Designing a Minibinder for a Rhodobacterales Carrier Domain

The target is a carrier domain-containing protein from Rhodobacterales, possibly a single domain of a larger protein. Its site is mostly helical and mixes hydrophobic side chains with polar and charged ones, many of them acidic.

Target sequence: MANISYDDAYGVLKEIFEDLEDDLDSDGGELAADSKLIDLGMESISLVYLVSELQQHYGLGDALFRKMREEDKLLVDMSVGDIINSVVELGSKASA

Starting binder, 90 residues: SSEARRRLRLLFRFIKKYGKEELKEFLLSVEDVDEEEVAREFKEFLISAIERYADKISREEFEKLIKAVKGMSAETLANYFEFFKLFSRQ

Here is the predicted structure of the unmutated complex.
């Protein structure tokens, strides 16, 4: 897949959150771009799962992990939009 | 794909429920070594944790968890180790 759209990445992220729903302390929280991951019930283990699933789905290897590491952003500061934008940016760079 | 996703989700759910503190201690105890050694040590840690809590989970769940860990490549195991290490420091 040459490019990753925001809407496609949002849809994939939504599916992953639905898979995690029983394991989170958030009961149907809003997946708005400015929603903080911690407010949706995410923690370090859930975040690793989310990143891993996105990387596997889009064939990104470890690029999303590296991008997040370079940004040096704390888990408590991460939003849904941050994750989606990172995926979209990596998809742009992956195009031929 | 969906079966592999289910097994992976089950593994992370297991770690979240039973293995949090042990994972933190493991992450602090492992030296920065090459990818293959990290992967081997992490795989052994995960299998040992699953075995330690075998009486808390069904036999079917136990078998799925073991299969999930054994199905991971060394690269995948090392990447998960690095992800956990990064976010546990935060």
């Amino acid at each position: 897949m040459a490019n990753i759209s925001y809407d496609d990445a949002y849809g994939v992220l939504k599916e992953i959150f639905e898979d995690l729903e029983d394991d989170l302390d958030s009961d149907g929280g809003e997946l708005a771009a400015d929603s903080k991951l911690i407010d949706l019930g995410m923690e370090s283990i859930s975040l690793v799962y989310l990143v891993s699933e996105l990387q596997q789905h889009y064939g990104l290897g470890d690029a999303l992990f590296r991008k997040m590491r370079e940004e040096d952003k704390l888990l408590v500061d991460m939003s849904v939009g941050d994750i989606i934008n990172s995926v979209v940016e990596l998809g742009s760079k992956a195009s031929a | 794909s969906s079966e592999a996703r289910r097994r992976l989700r089950l593994l992370f759910r297991f770690i979240k429920k039973y293995g949090k503190e042990e994972l933190k201690e493991f992450l602090l105890s492992v030296e920065d070594v090459d990818e293959e050694e990290v992967a081997r040590e992490f795989k052994e840690f995960l299998i040992s944790a699953i075995e330690r809590y075998a009486d808390k989970i069904s036999r079917e769940e136990f078998e799925k968890l073991i299969k999930a860990v054994k199905g991971m490549s060394a690269e995948t195991l090392a990447n998960y180790f690095e992800f956990f290490k990064l976010f546990s420091r935060q």

The binder meets the site with helices 1 and 4. Helix 1 faces target residues including D19, D23, E43, I45, Y49 and E53, while helix 4 lies across target V48, V51, F65 and their neighbours. Each round makes a change to the current lead, the best binder so far. Every structure here, like every gain, loss or tie, is computed rather than measured.

Problem 1. Binder L86, on helix 4, rests against target R69. What does L86→I do?

Solution. The prediction is about level, and L86 stays. Isoleucine also rests against R69, suggesting that this contact tolerates either branching pattern.

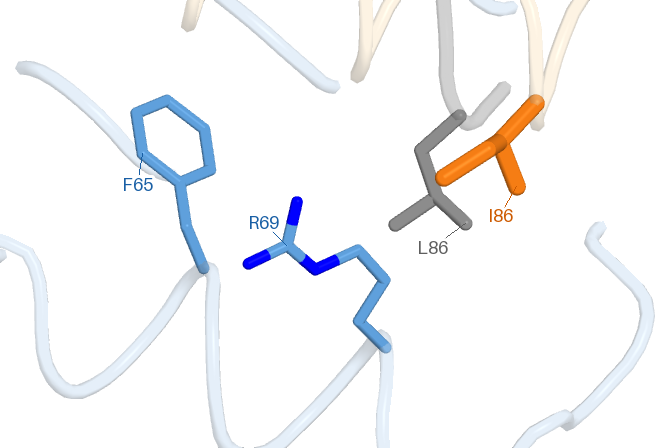
L86→I, with the old side chain gray, the new one orange, and target F65 and R69 blue. The close-ups each come from a single predicted structure, whose polar contacts are dashed; the text goes by what most predictions agree on, which may be fewer bonds.

Problem 2. Binder N79, on helix 4, only grazes target D62. How does N79→S fare?

Solution. It roughly ties with the current lead and is not kept. Serine hydrogen-bonds to D62, but that bond may do little more than replace bonds to water.

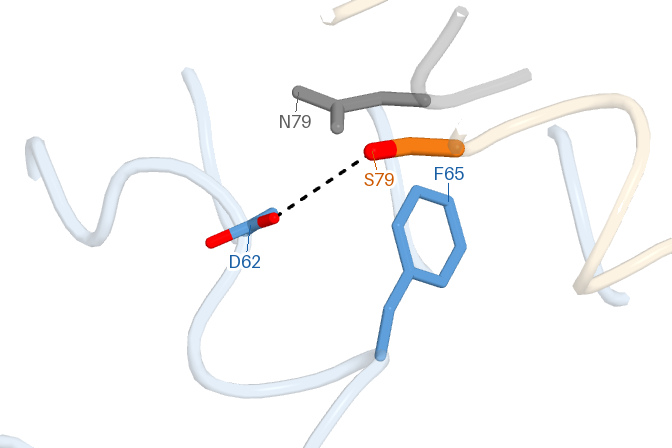
N79→S beside target D62 and F65.

Problem 3. Binder E82, on helix 4, makes marginal contact with target R69. What follows from E82→S?

Solution. The prediction hardly moves, so E82 remains. Serine forms a hydrogen bond to R69, which perhaps just offsets the loss of a loose charge attraction.

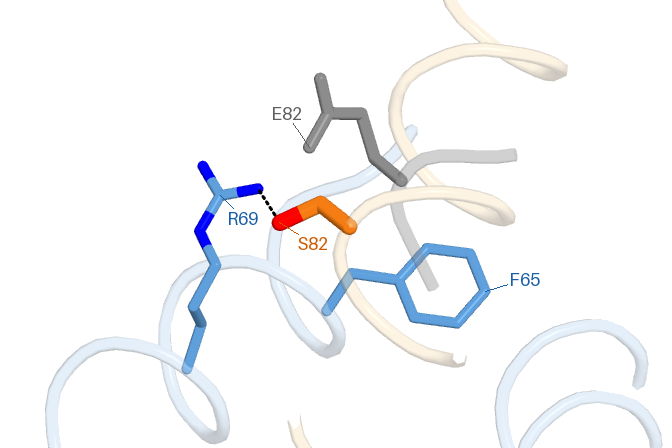
E82→S beside target F65 and R69.

Problem 4. Binder F83, on helix 4, sits against target V48, V51 and F65. Where does F83→S land?

Solution. It comes out ahead in the prediction and becomes the current lead. Serine still touches V48 and F65, while binder F87 takes over V51. Binder R89 gains a salt bridge to target D72 and contact with L74, as binder Q90 lets go of target L74 and L75. Removing a rigid ring may let the helix settle differently.

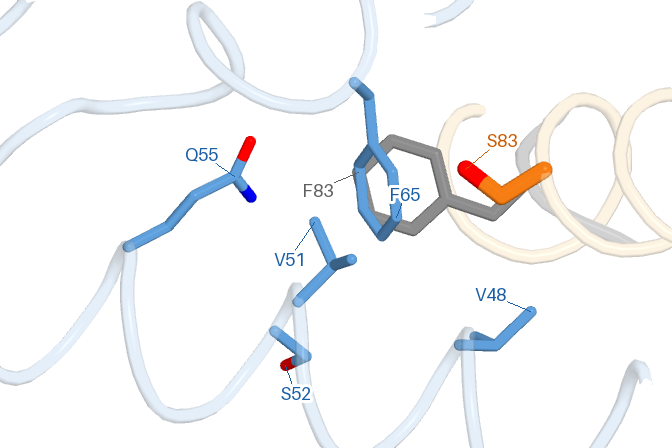
F83→S among target V48, V51, S52, Q55 and F65.

Problem 5. Binder F84, on helix 4, covers target I45 and V48. What is the effect of F84→M?

Solution. The variant comes out behind and is dropped. Methionine keeps I45 but loses V48, and a new salt bridge from binder K20 to target E43 does not make up the difference. The flat ring probably fits this hydrophobic surface better.

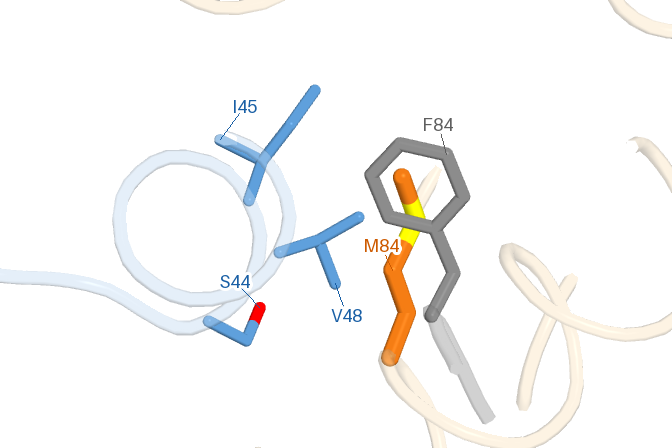
F84→M near target S44, I45 and V48.

Problem 6. Binder L8, on helix 1, leans on target Y49. How does L8→R compare?

Solution. The prediction puts it ahead, and R8 is carried forward. Arginine forms a salt bridge with target E53 and a hydrogen bond with Q56, so a long, positive side chain seems to suit this polar patch. Among other shifts, binder R5 pairs with target D19, and binder E75 moves away from the like charge of target D62, though the R89 salt bridge is lost.

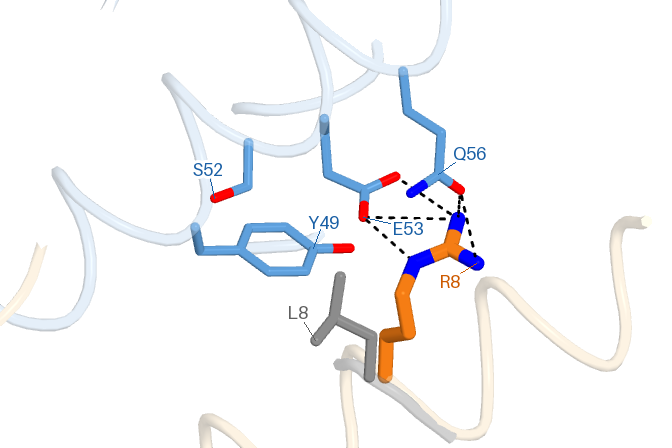
L8→R with target Y49, S52, E53 and Q56.

Problem 7. Binder F12, on helix 1, contacts target I45, V48 and Y49. What happens with F12→I?

Solution. It falls behind the current lead, so F12 stays. Isoleucine touches I45 and Y49 but misses V48, and binder S83 loses target F65. Binder Y80 and F87 gain contacts, but these apparently cannot replace the ring's reach.

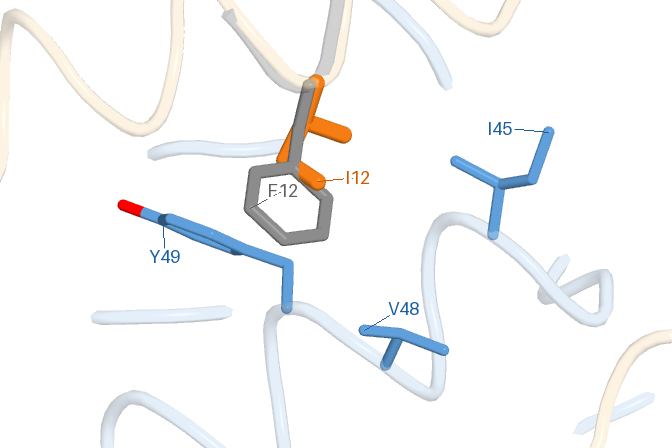
F12→I against target I45, V48 and Y49.

Problem 8. Binder R8 has a salt bridge to target E53 and a hydrogen bond to Q56. What does R8→Y bring?

Solution. This change comes out far behind in the prediction and is discarded. Tyrosine finds no lasting contact with the target, and binder E82 loses target F65. A stiff, neutral ring seems unable to stand in for arginine's flexible reach and charge.

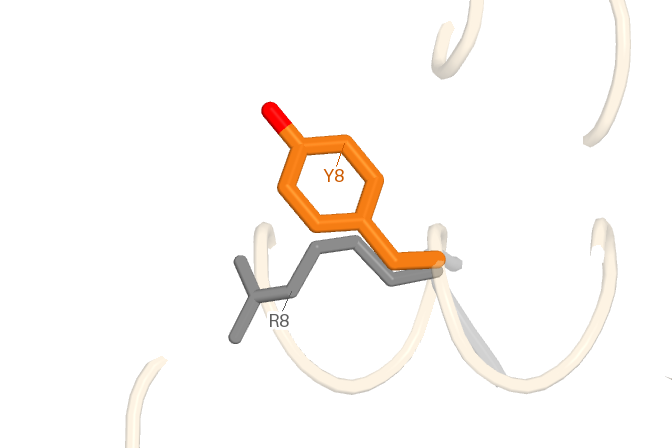
R8→Y, with the old binder laid onto the new pose and no target residue near enough to draw.

Problem 9. Binder R8 still engages target E53 and Q56. How does R8→I fare?

Solution. Isoleucine comes out behind, and R8 is retained. The new residue has no stable target partner, and binder Q90 loses target K73 and L74, despite gains at binder Y80 and F87. Leucine, tyrosine and isoleucine all trail arginine, which points to its polar contacts as the useful feature.

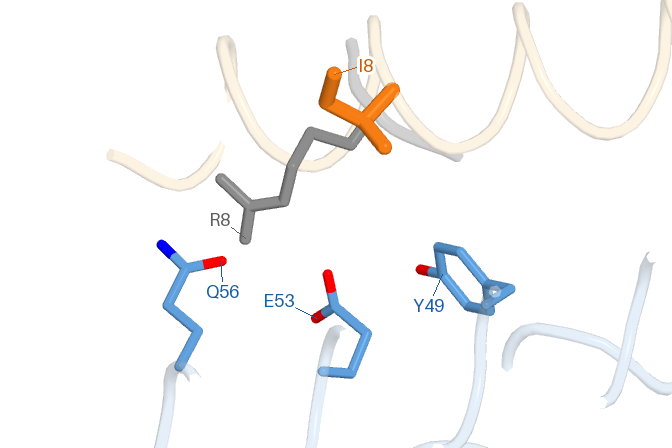
R8→I near target Y49, E53 and Q56.

Problem 10. Binder F84 lies over target I45 and V48. Where does F84→L land?

Solution. The prediction places it far behind, and F84 stays. Leucine touches the same residues, so the contacts alone do not explain the drop. Since methionine also trails, the aromatic shape may matter.

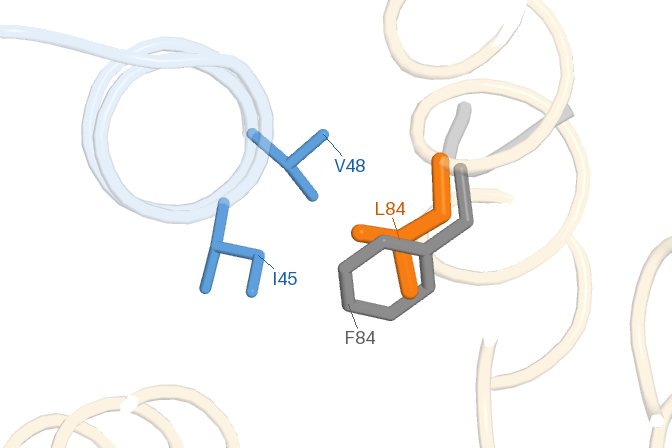
F84→L against target I45 and V48.

Problem 11. Binder K16, on helix 1, forms a salt bridge with target E43, lies along E43 and I45, and hydrogen-bonds to the backbone of D23. What does K16→H do?

Solution. It comes out behind and is not adopted. Histidine keeps only the packing against E43, and binder Q90 loses target K73 and L74. Being shorter and mostly uncharged, histidine is probably ill suited to spanning these acidic residues.

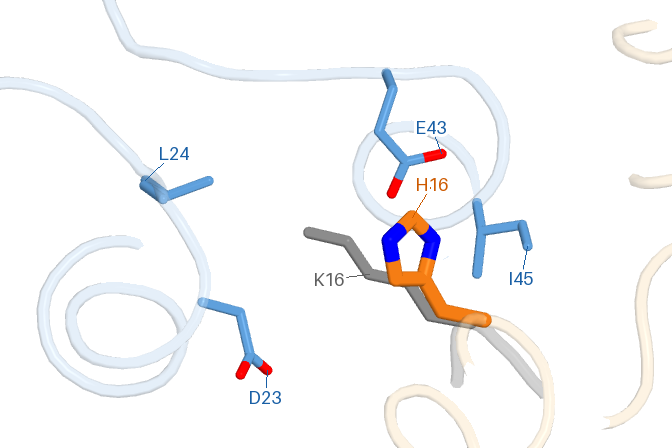
K16→H with target D23, L24, E43 and I45.

Problem 12. Binder S83 touches target V48 and F65. How does S83→M compare?

Solution. Methionine comes out ahead in the prediction and joins the current lead. It reaches target V48, V51, S52 and F65, and binder F87 also gains F65. A flexible hydrophobic chain may fill space that serine leaves empty, without the awkward fit of the original phenylalanine.

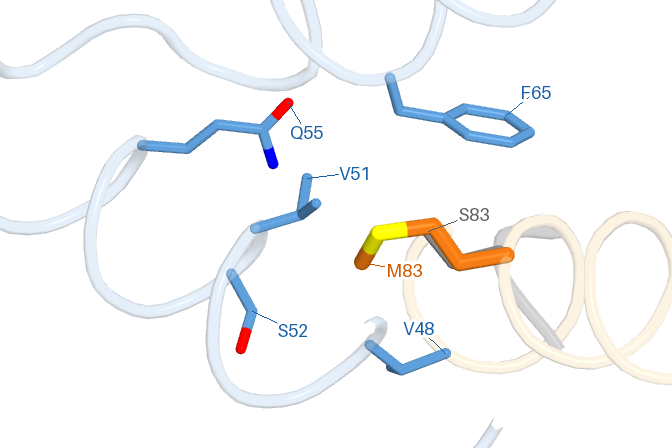
S83→M among target V48, V51, S52, Q55 and F65.

Problem 13. With M83 in place, binder F12 rests on target V48 and Y49. What does F12→I do in this round?

Solution. Again it comes out behind and is dropped. Isoleucine contacts target I45 and Y49 but not V48, and binder F87 trades target F65 for V51. The repeat supports the idea that reaching V48 matters at this position.

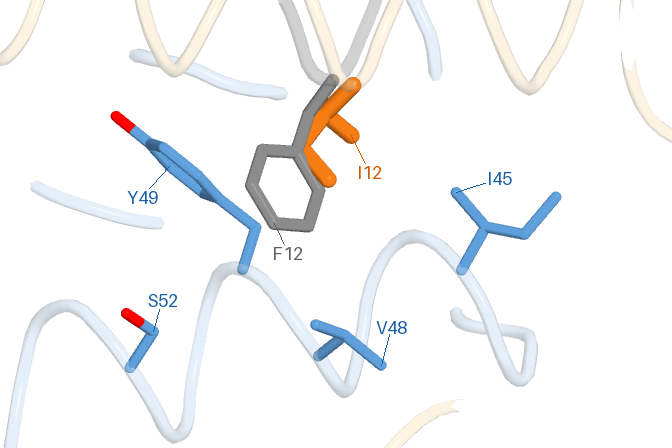
F12→I with target I45, V48, Y49 and S52.

Problem 14. Binder F12 remains on target V48 and Y49. What follows when F12→Y adds a hydroxyl?

Solution. The current lead stays ahead, keeping F12. Tyrosine hydrogen-bonds to target D23 and touches L20, I45, S46 and Y49, but leaves V48. Binder R8 loses its bond to target Q56, and binder K16 its packing against target E43 and I45. The hydroxyl seems to redirect the ring at its neighbours' expense.

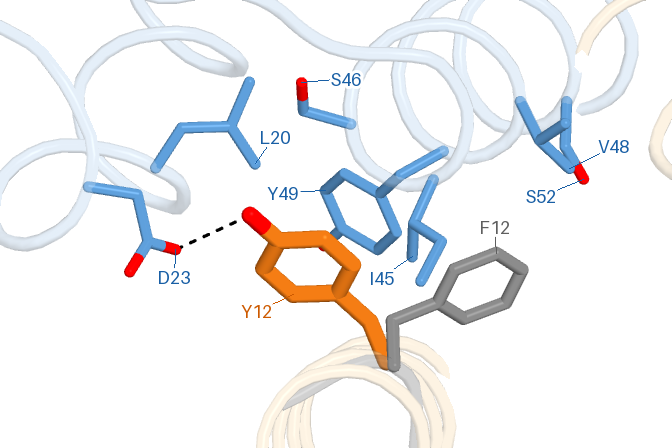
F12→Y among target L20, D23, I45, S46, V48, Y49 and S52.

Problem 15. Binder R5, on helix 1, forms a salt bridge with target D19. How does R5→Q fare?

Solution. The two designs finish about even, and R5 stays. Glutamine merely brushes target D19 and E53, while some helix 4 contacts reshuffle. This salt bridge appears dispensable.

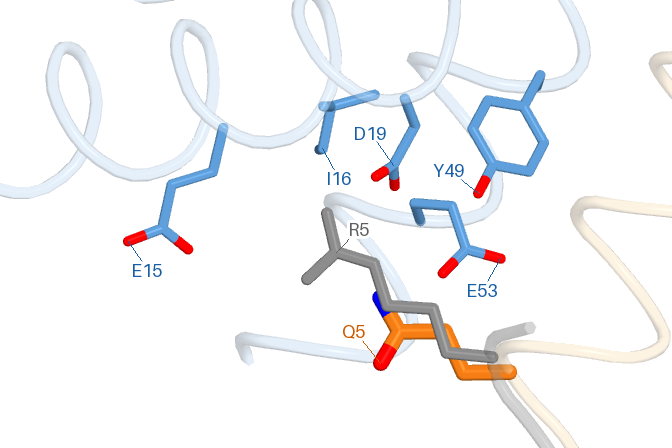
R5→Q near target E15, I16, D19, Y49 and E53.

Problem 16. Binder F87, on helix 4, nestles among target S44, L47, F65 and M68. What is the effect of F87→H?

Solution. It comes out far behind in the prediction, so F87 is kept. Histidine holds S44 and L47 but loses F65 and M68, and binder M83 loses target V51 and S52. A smaller, polar ring is probably a poor match for this largely hydrophobic patch.

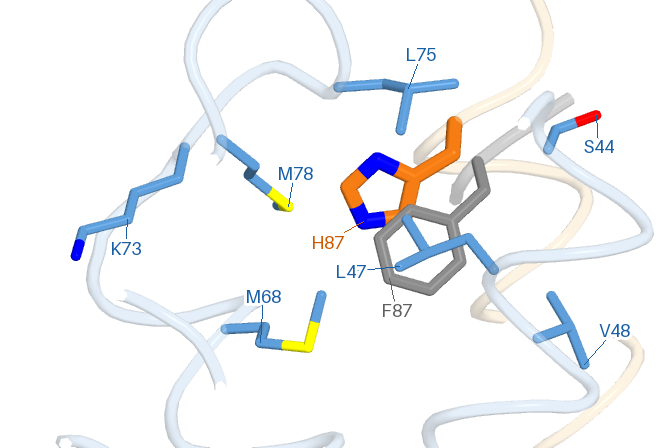
F87→H among target S44, L47, V48, M68, K73, L75 and M78.

Problem 17. Binder K16 lies against target D23, E43 and I45, bonding to the D23 backbone and pairing with the E43 charge. What does K16→R do?

Solution. The result is essentially a tie, and K16 remains. Arginine reproduces all these contacts, suggesting that either long, positive side chain serves.

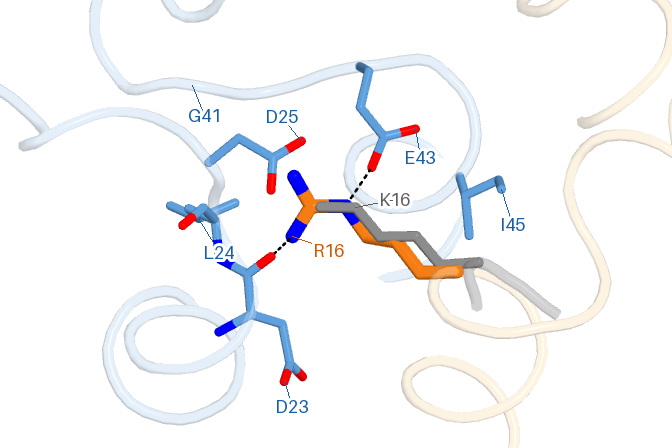
K16→R with target D23, L24, D25, G41, E43 and I45.

Problem 18. Binder R5 pairs with target D19. Where does R5→F land?

Solution. Phenylalanine comes out behind and is set aside. It rests on target E53 with no salt bridge, and binder Q90 loses its bond to the backbone of target L75. Since glutamine is tolerated, the likely cost is a hydrophobic ring among acids, more than the missing charge.

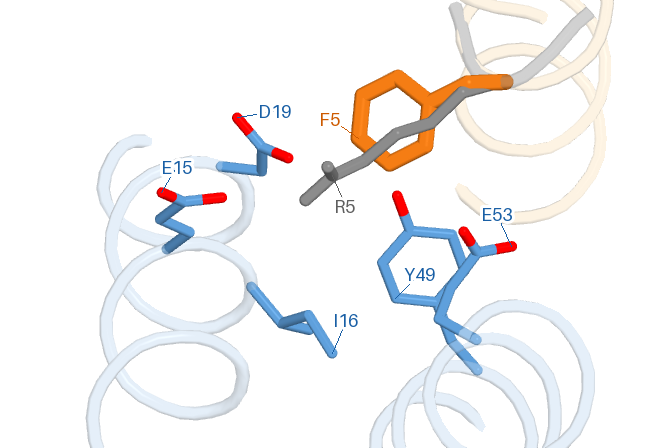
R5→F near target E15, I16, D19, Y49 and E53.

The best design overall carries L8→R and F83→M, the latter reached by way of serine. It comes out far ahead of the start in the prediction, and its interface is modelled with confidence.

Final binder: SSEARRRRRLLFRFIKKYGKEELKEFLLSVEDVDEEEVAREFKEFLISAIERYADKISREEFEKLIKAVKGMSAETLANYFEMFKLFSRQ

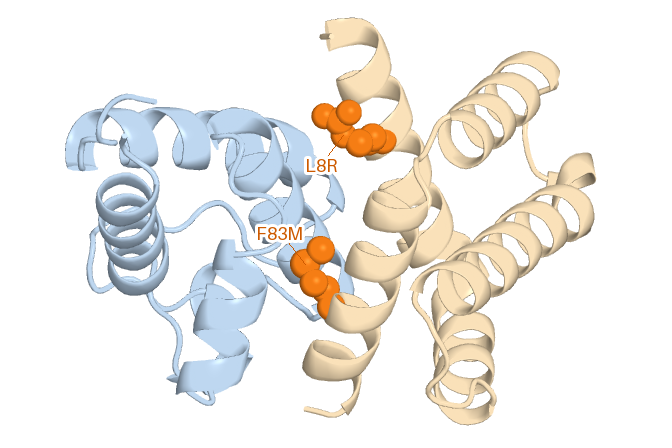
The final complex, with the target pale blue, the binder pale orange, and side chains that differ from the start as orange spheres.

Against this target, the predictions favor a hydrophobic centre flanked by long, positive side chains. In the centre they prefer phenylalanine at binder position 12 (on target V48 and Y49), 84 (on I45 and V48) and 87 (among S44, L47, F65 and M68), with a flexible methionine at 83 across target V48, V51, S52 and F65. On helix 1 they favor arginine at 8, facing target E53 and Q56, and lysine or arginine at 16, facing target E43 and the D23 backbone.

Binder position 5 accepts arginine or glutamine, and the changes tried at 79, 82 and 86 make little predicted difference, even where they add a hydrogen bond. The predictions argue against aliphatic replacements at 12 or 84, tyrosine at 12, histidine at 16 or 87, and hydrophobic or aromatic side chains facing the acidic surface from 5 or 8.